# Side-chain replacements in a minibinder against a CARDB domain-containing protein

The target is a CARDB domain-containing protein from unclassified Halobacteriales.

Target sequence: MVREDEDSGAETVKVEGEAENVSGGELDYAEVEVKFYEGDTLAESFLDNINGWSAGETWAFEVQYSGIGEDAAAITDYEIRAGTSL

Starting binder: MKRRRPRFPRFPPGFIPLAMRERMVLADGSEIEAAAPNYVARPGPEFTEEMIRRVAEAVEVPDDVEVEVEPERDRRGRQVLAPRYRRKRRQ

Here is the predicted structure of the unmutated complex.
Amino acid sequence: MVREDEDSGAETVKVEGEAENVSGGELDYAEVEVKFYEGDTLAESFLDNINGWSAGETWAFEVQYSGIGEDAAAITDYEIRAGTSL
Amino acid sequence: MKRRRPRFPRFPPGFIPLAMRERMVLADGSEIEAAAPNYVARPGPEFTEEMIRRVAEAVEVPDDVEVEVEPERDRRGRQVLAPRYRRKRRQ
């Protein structure tokens, strides 16, 4: 019987949330980008996106850092921004 | 962080408001939560210092979380406000 992971090997880091389009109009395209930081050092950034986002609609987004275990444990901060095609 | 939608500062035309609430789930299972209005500028207009301050005041975070709000450019060159969240350090 072989144990492949310590508890840190199953650990991940992600940013999850909800965005509401309160602009009053449809957005043909939107994205959320998350920059994951190790202290003051940018580790990597990732994004989630949506097409055809109606006014008043809530979009559930999830952005996961690619590292696991010790790499995920090093992440301390995040920066988040939205973007659109307009 | 069981608040309703963040209150939105009113801005002149040229800004696209979005309301966001999110959390980072860290590797140890703890979370950093935030709720903020967010804005994307159309080409042309840029955020003034006062607009940035008003957005930063509207961000809702727990007492043990710091936030900094600065303008950035998205991949299309439009200015966006990009809050950065971190847990406060102990001294």

Every structure and outcome here is computed rather than measured.

## Mutant 1: M24→Q

All told, the M24→Q variant is predicted to bind the target far more weakly. M24, in the binder's first strand, nestles among target V13, V15, F36, D77 and Y78. With glutamine there is no reliable docked structure, probably because a polar amide suits this largely hydrophobic pocket poorly. The starting binder remains the parent sequence.

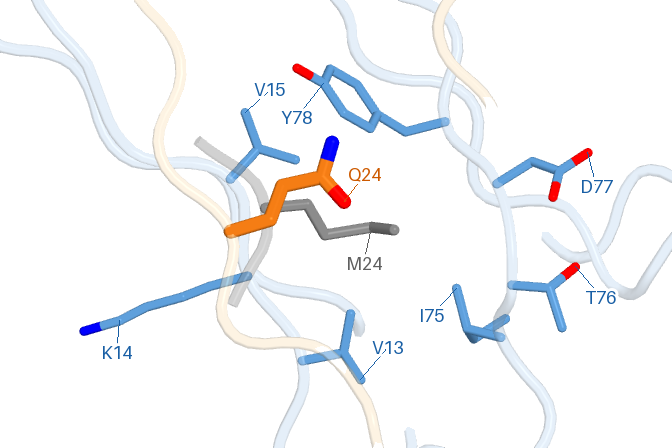
M24→Q overlaid on the parent's pose, with the old side chain gray, the new one orange, and target residues including V13, V15 and Y78 blue. In every panel, a dashed line is a polar contact in that particular model; the discussion ignores those that don't recur across predictions.

## Mutant 2: P83→H

When P83→H is introduced, the modelled complex is tighter. Either residue at this fourth-strand position makes a backbone hydrogen bond to target I80. Binder Y85 now also touches I80 and binder E72 pairs with target R81, while binder V25 and R84 lose contacts with target K14 and D40, respectively. Removing proline may let the strand settle better. This becomes the parent sequence.

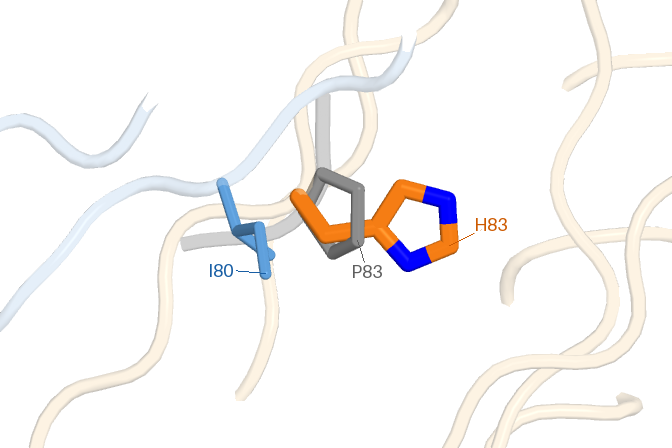
P83→H beside target I80.

## Mutant 3: E22→H

Honestly, the E22→H mutant looks like a wash in the prediction. In the first strand, histidine gives up target V15 but still lies against target F61, Y78 and I80 and hydrogen-bonds to Y78. The negative charge appears dispensable, and the parent sequence stays.

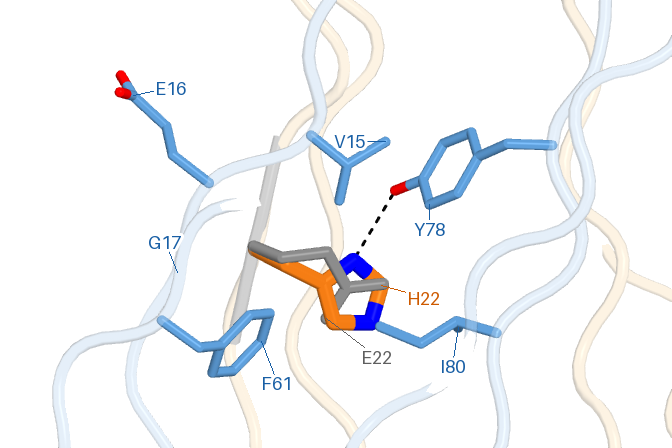
E22→H with target V15, F61, Y78 and I80.

## Mutant 4: P17→G/R21→D/M24→P/Y85→F

P17→G/R21→D/M24→P/Y85→F within the binding region strongly disfavors predicted binding. The binder shifts: G17 loses proline's packing against target V22 and S23, D21 loses the salt bridge to target E18, and P24 retains only target Y78 from its pocket. Binder E22 also drops its hydrogen bond to Y78, whereas F85 preserves tyrosine's contacts. The vacated pocket is a plausible cause, but the effects cannot be separated.

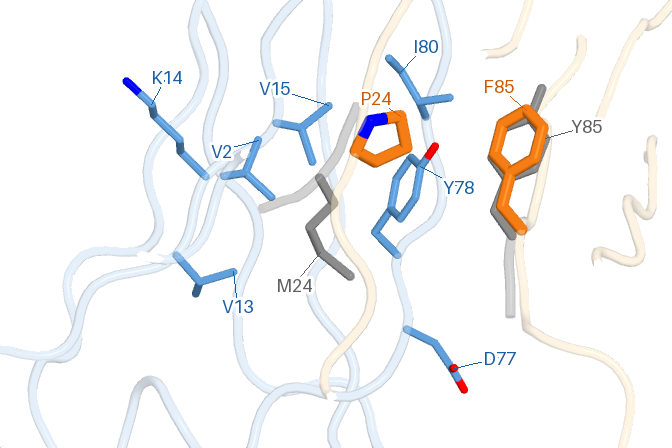
M24→P and Y85→F with target V13, V15, Y78 and I80.

## Mutant 5: A82→R

The A82→R variant is expected to bind about as well as the parent sequence. The fourth-strand arginine adds a salt bridge to target E79, but binder E72 loses its bridges to target K35 and R81. The exchange seems to cancel out, and alanine stays.

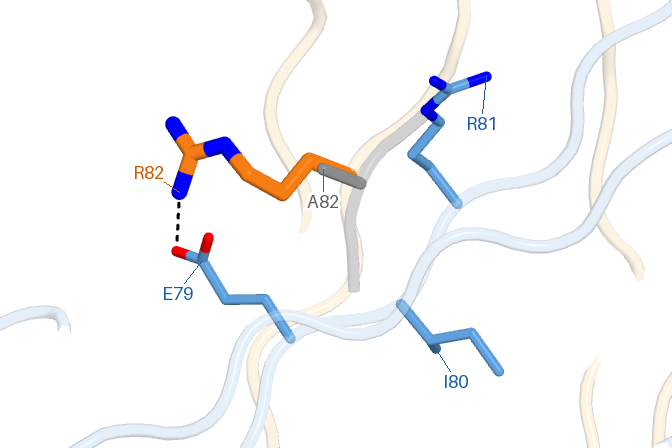
A82→R with target E79, I80 and R81.

## Mutant 6: M24→I

The M24→I variant's predicted affinity stays about level with the parent sequence. Isoleucine loses target D77 but still reaches target V13, V15, F36 and Y78. Set beside glutamine, this suggests that the pocket needs hydrophobic bulk more than methionine's particular shape. M24 is retained.

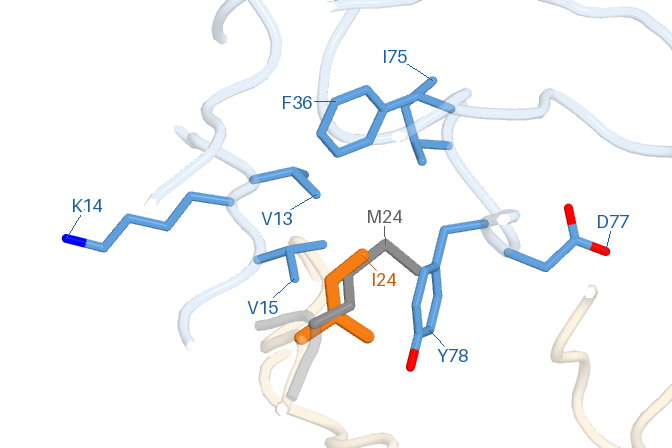
M24→I among target V13, V15, F36 and Y78.

## Mutant 7: G29→K/R76→F/R78→Y/R86→W

All told, the G29→K/R76→F/R78→Y/R86→W variant is computed to bind far more weakly. In the parent sequence, R76 and R78 hydrogen-bond to target S85 and T84, R86 pairs with target D77, and G29 only grazes target A10. Aromatic rings would probably replace those polar contacts poorly, but the mutant cannot be placed reliably, and no single replacement can be blamed.

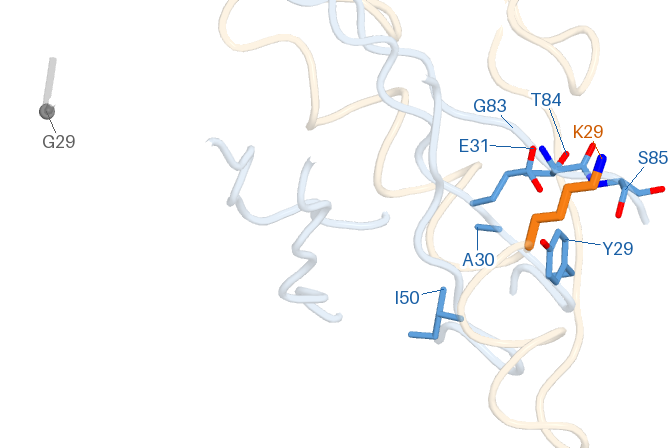
G29→K overlaid on the parent's pose, with target Y29, E31, I50 and T84.

## Mutant 8: A34→E

When A34→E is introduced, the predicted complex is weaker. The second-strand alanine only brushes target Y78, whereas glutamate hydrogen-bonds to it. However, binder E22 loses its own bond to that tyrosine, binder I32 comes off it, and binder M20 leaves target V32. The new bond seems to disrupt a better arrangement.

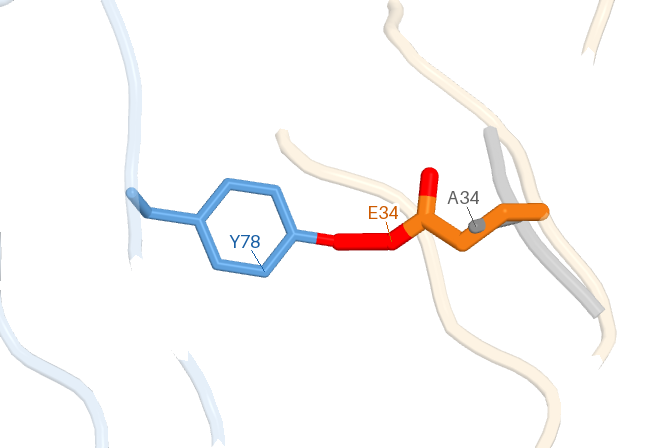
A34→E beside target Y78.

## Mutant 9: R21→N/M24→D/R78→P/Y85→H

Honestly, the R21→N/M24→D/R78→P/Y85→H mutant looks like a large step backward in the prediction, and no trustworthy complex emerges. Aspartate would put a charge in the hydrophobic pocket, asparagine cannot form a salt bridge with target E18, and proline and histidine alter fourth-strand positions that touch target L86 and Y78. The buried charge fits the earlier results at position 24, though any of these could contribute.

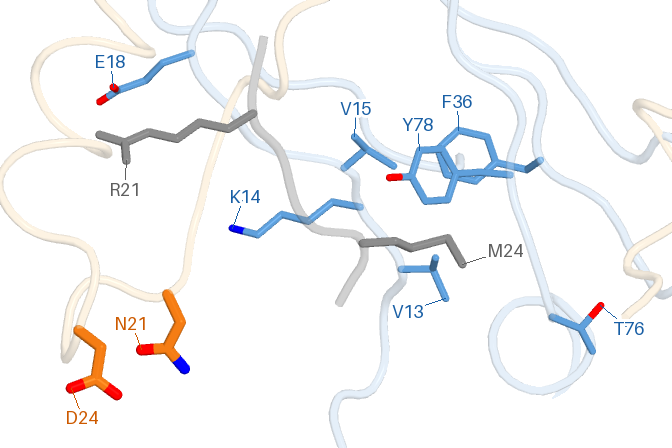
M24→D and R21→N overlaid on the parent's pose, with target V15, E18, F36 and Y78.

## Mutant 10: A19→P/R21→L/R23→F/A27→I

A19→P/R21→L/R23→F/A27→I, along the first strand and the following loop, heavily disfavors modelled binding and leaves the docking uncertain. Proline lacks the amide hydrogen that binder A19 can offer target E20, and removing the arginines forfeits salt bridges to target E18 and E16. Isoleucine might also crowd target A72 and A73. Their separate costs are unknown.

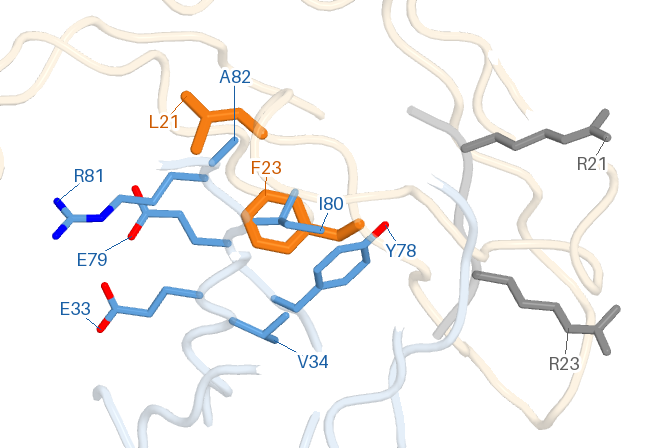
R23→F and R21→L overlaid on the parent's pose, with target E33, Y78, E79 and R81.

## Mutant 11: A19→H

The A19→H variant is predicted to bind about as avidly as the parent sequence. Histidine keeps alanine's backbone hydrogen bond to target E20 and adds no side-chain contact, so this first-strand position appears to work through its main chain. The replacement is not kept.

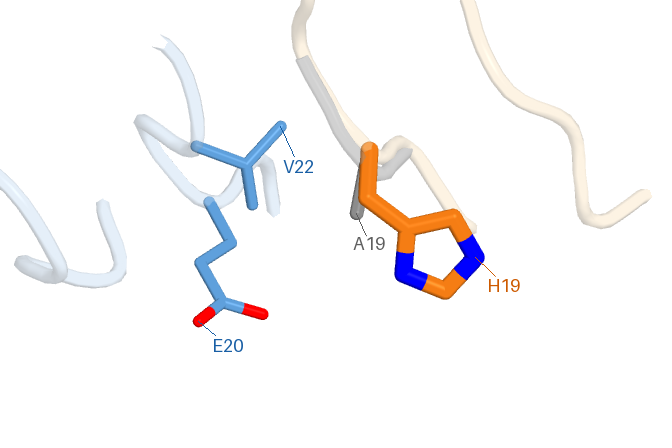
A19→H with target E20 and V22.

## Mutant 12: P17→G/L18→K/A27→D/R78→N

The P17→G/L18→K/A27→D/R78→N variant's computed affinity sinks far below that of the parent sequence. There, P17 rests on target V22 and S23, L18 on target W53, A27 on target A72 and A73, and R78 on target L86. Trimming these side chains or adding charge plausibly spoils that packing, but without a dependable structure or single replacements the cause stays open.

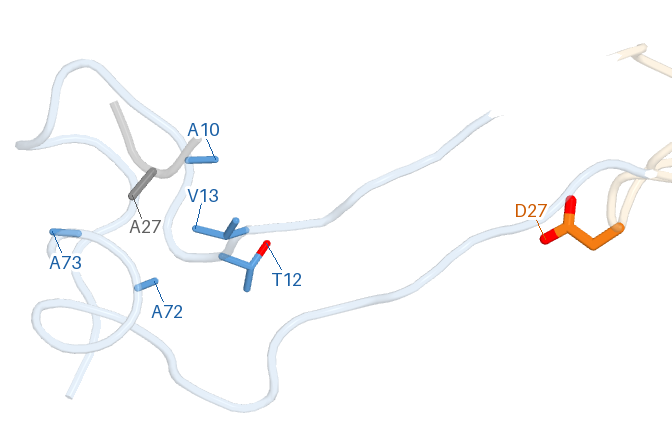
A27→D overlaid on the parent's pose, with target V13, A72 and A73.

## Mutant 13: E22→H/R42→L/E70→R/A82→R

All told, the E22→H/R42→L/E70→R/A82→R variant is predicted to bind more strongly. Binder positions 42 and 70 previously had no stable partner; now loop residue L42 meets target L86 and third-strand R70 pairs with target E79. Binder R82 bridges target E33 and E79, while H22 keeps the bond to target Y78.

E22→H and A82→R were each neutral alone, which points toward the other replacements or a combined effect. The whole set enters the parent sequence.

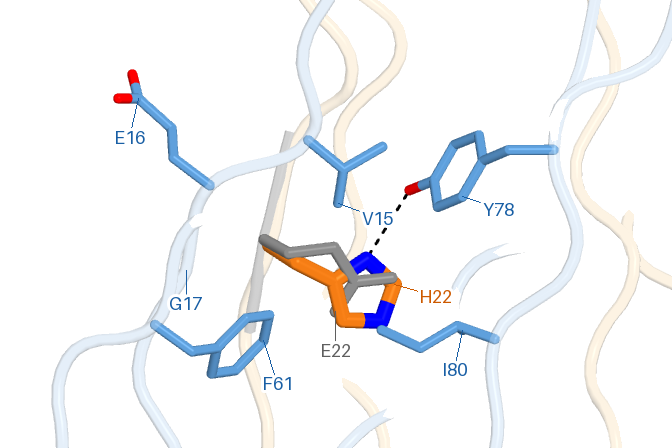
E22→H with target V15, F61, Y78 and I80.

## Mutant 14: D28→M

When D28→M is introduced, the modelled complex is weaker. The loop aspartate only skims target G9 and A10, methionine finds no lasting partner, and neighbouring binder A27 loses target A72. These small changes hardly explain the result, though aspartate may help shape the turn. D28 stays.

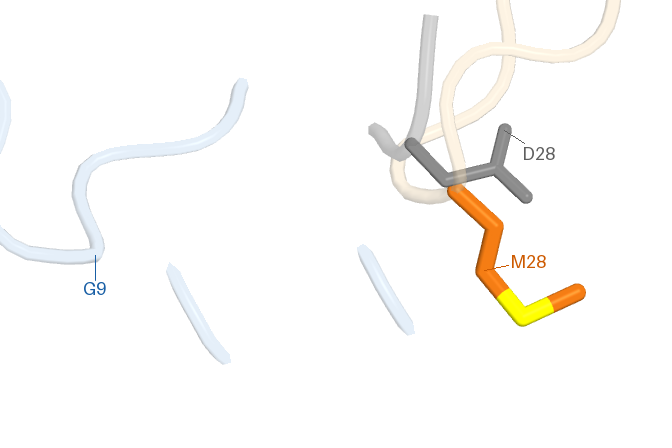
D28→M near target G9.

## Mutant 15: R70→F

Honestly, the R70→F mutant looks like a draw in predicted binding. Phenylalanine gives up the salt bridge to target E79 and scarcely reaches that residue. The bridge seems expendable, perhaps because binder R82 and R84 also engage E79. The parent sequence keeps R70.

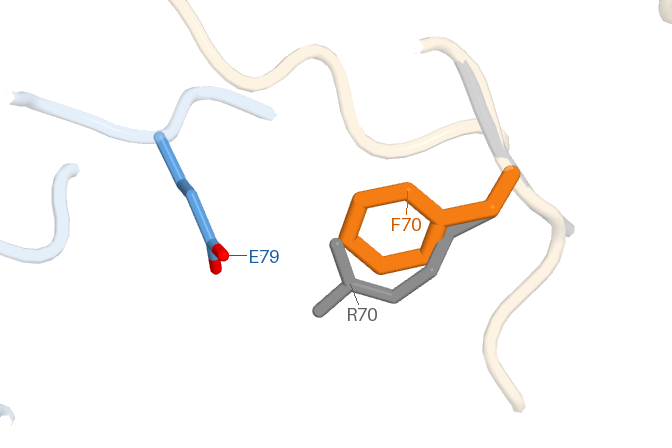
R70→F near target E79.

## Mutant 16: F8→M

F8→M, in the binder's N-terminal loop, favors predicted binding. The contacts offer no clear reason: phenylalanine rests against target V22, while methionine hardly meets it. Elsewhere, binder R86 gains a salt bridge to target D40 and binder M20 loses target I80. M8 joins the parent sequence.

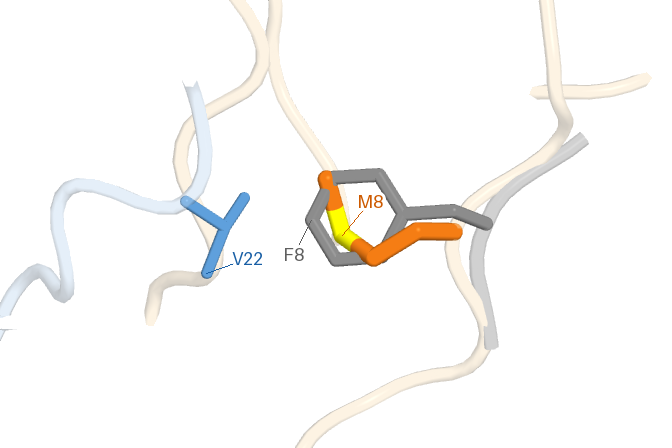
F8→M near target V22.

## Mutant 17: R82→A

The R82→A variant is expected to bind about as well as the parent sequence. Alanine surrenders the bridges to target E33 and E79, but binder E72 recovers its own to target K35 and R81. This mirrors mutant 5 and suggests that the two charge networks are roughly equivalent. R82 remains.

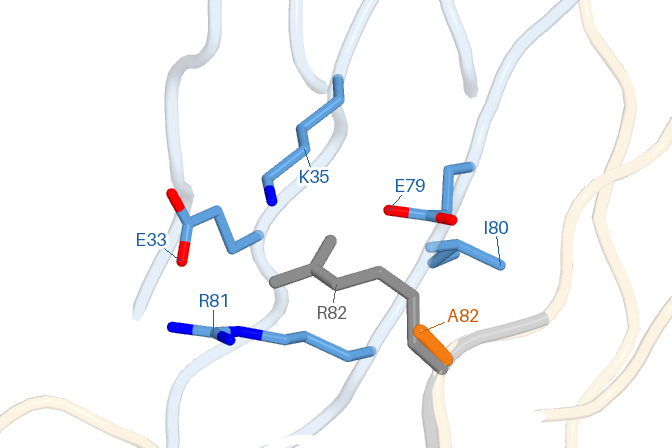
R82→A with target E33, K35, E79 and R81.

## Mutant 18: H22→N

The H22→N variant's modelled affinity stays roughly level with the parent sequence. Asparagine no longer packs against target Y78 but still hydrogen-bonds to it and touches target F61 and I80. Glutamate, histidine and asparagine all share these contacts, which may be why they are interchangeable. H22 stays.

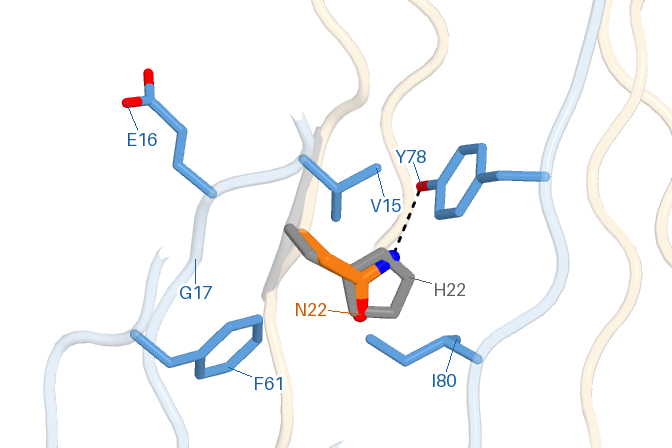
H22→N with target F61, Y78 and I80.

## What the target wants from a binder

The best design carries F8→M/E22→H/R42→L/E70→R/A82→R/P83→H and is predicted to bind far better than the start.

Final binder: MKRRRPRMPRFPPGFIPLAMRHRMVLADGSEIEAAAPNYVALPGPEFTEEMIRRVAEAVEVPDDVEVEVRPERDRRGRQVLRHRYRRKRRQ

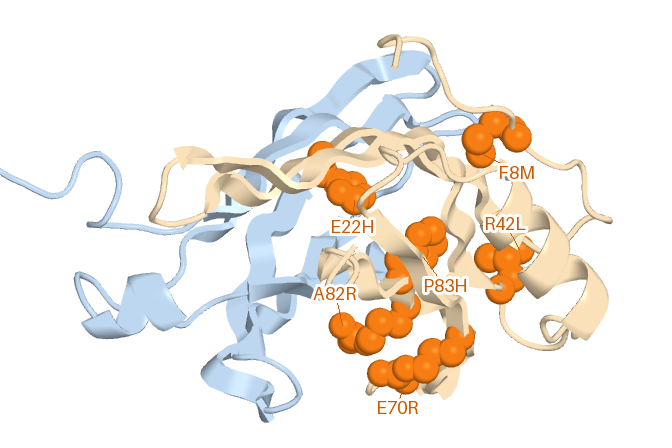
The final complex, with the target pale blue, the binder pale orange and side chains that differ from the start as orange spheres.

The predictions favor a binder whose first strand pairs with the target backbone from K14 to V22, and whose fourth pairs with target Y78 and I80. Binder position 24 needs a hydrophobic side chain, methionine or isoleucine. Position 22 accepts polar residues that hydrogen-bond to target Y78, with a small alanine preferred over glutamate nearby at 34. Histidine is favored over proline at binder position 83 and, for less evident reasons, methionine at 8 and aspartate at 28. Binder L42 against target L86 is promising but never tested alone.

The predictions disfavor polar residues at position 24 and disturbing the contacts around target Y78, and extra salt bridges to target E79 bring little by themselves. On the weaker evidence of combined replacements, they also favor keeping binder P17, L18, A27 and the arginines at 21, 23, 76, 78 and 86, and avoiding new prolines in the pairing strands.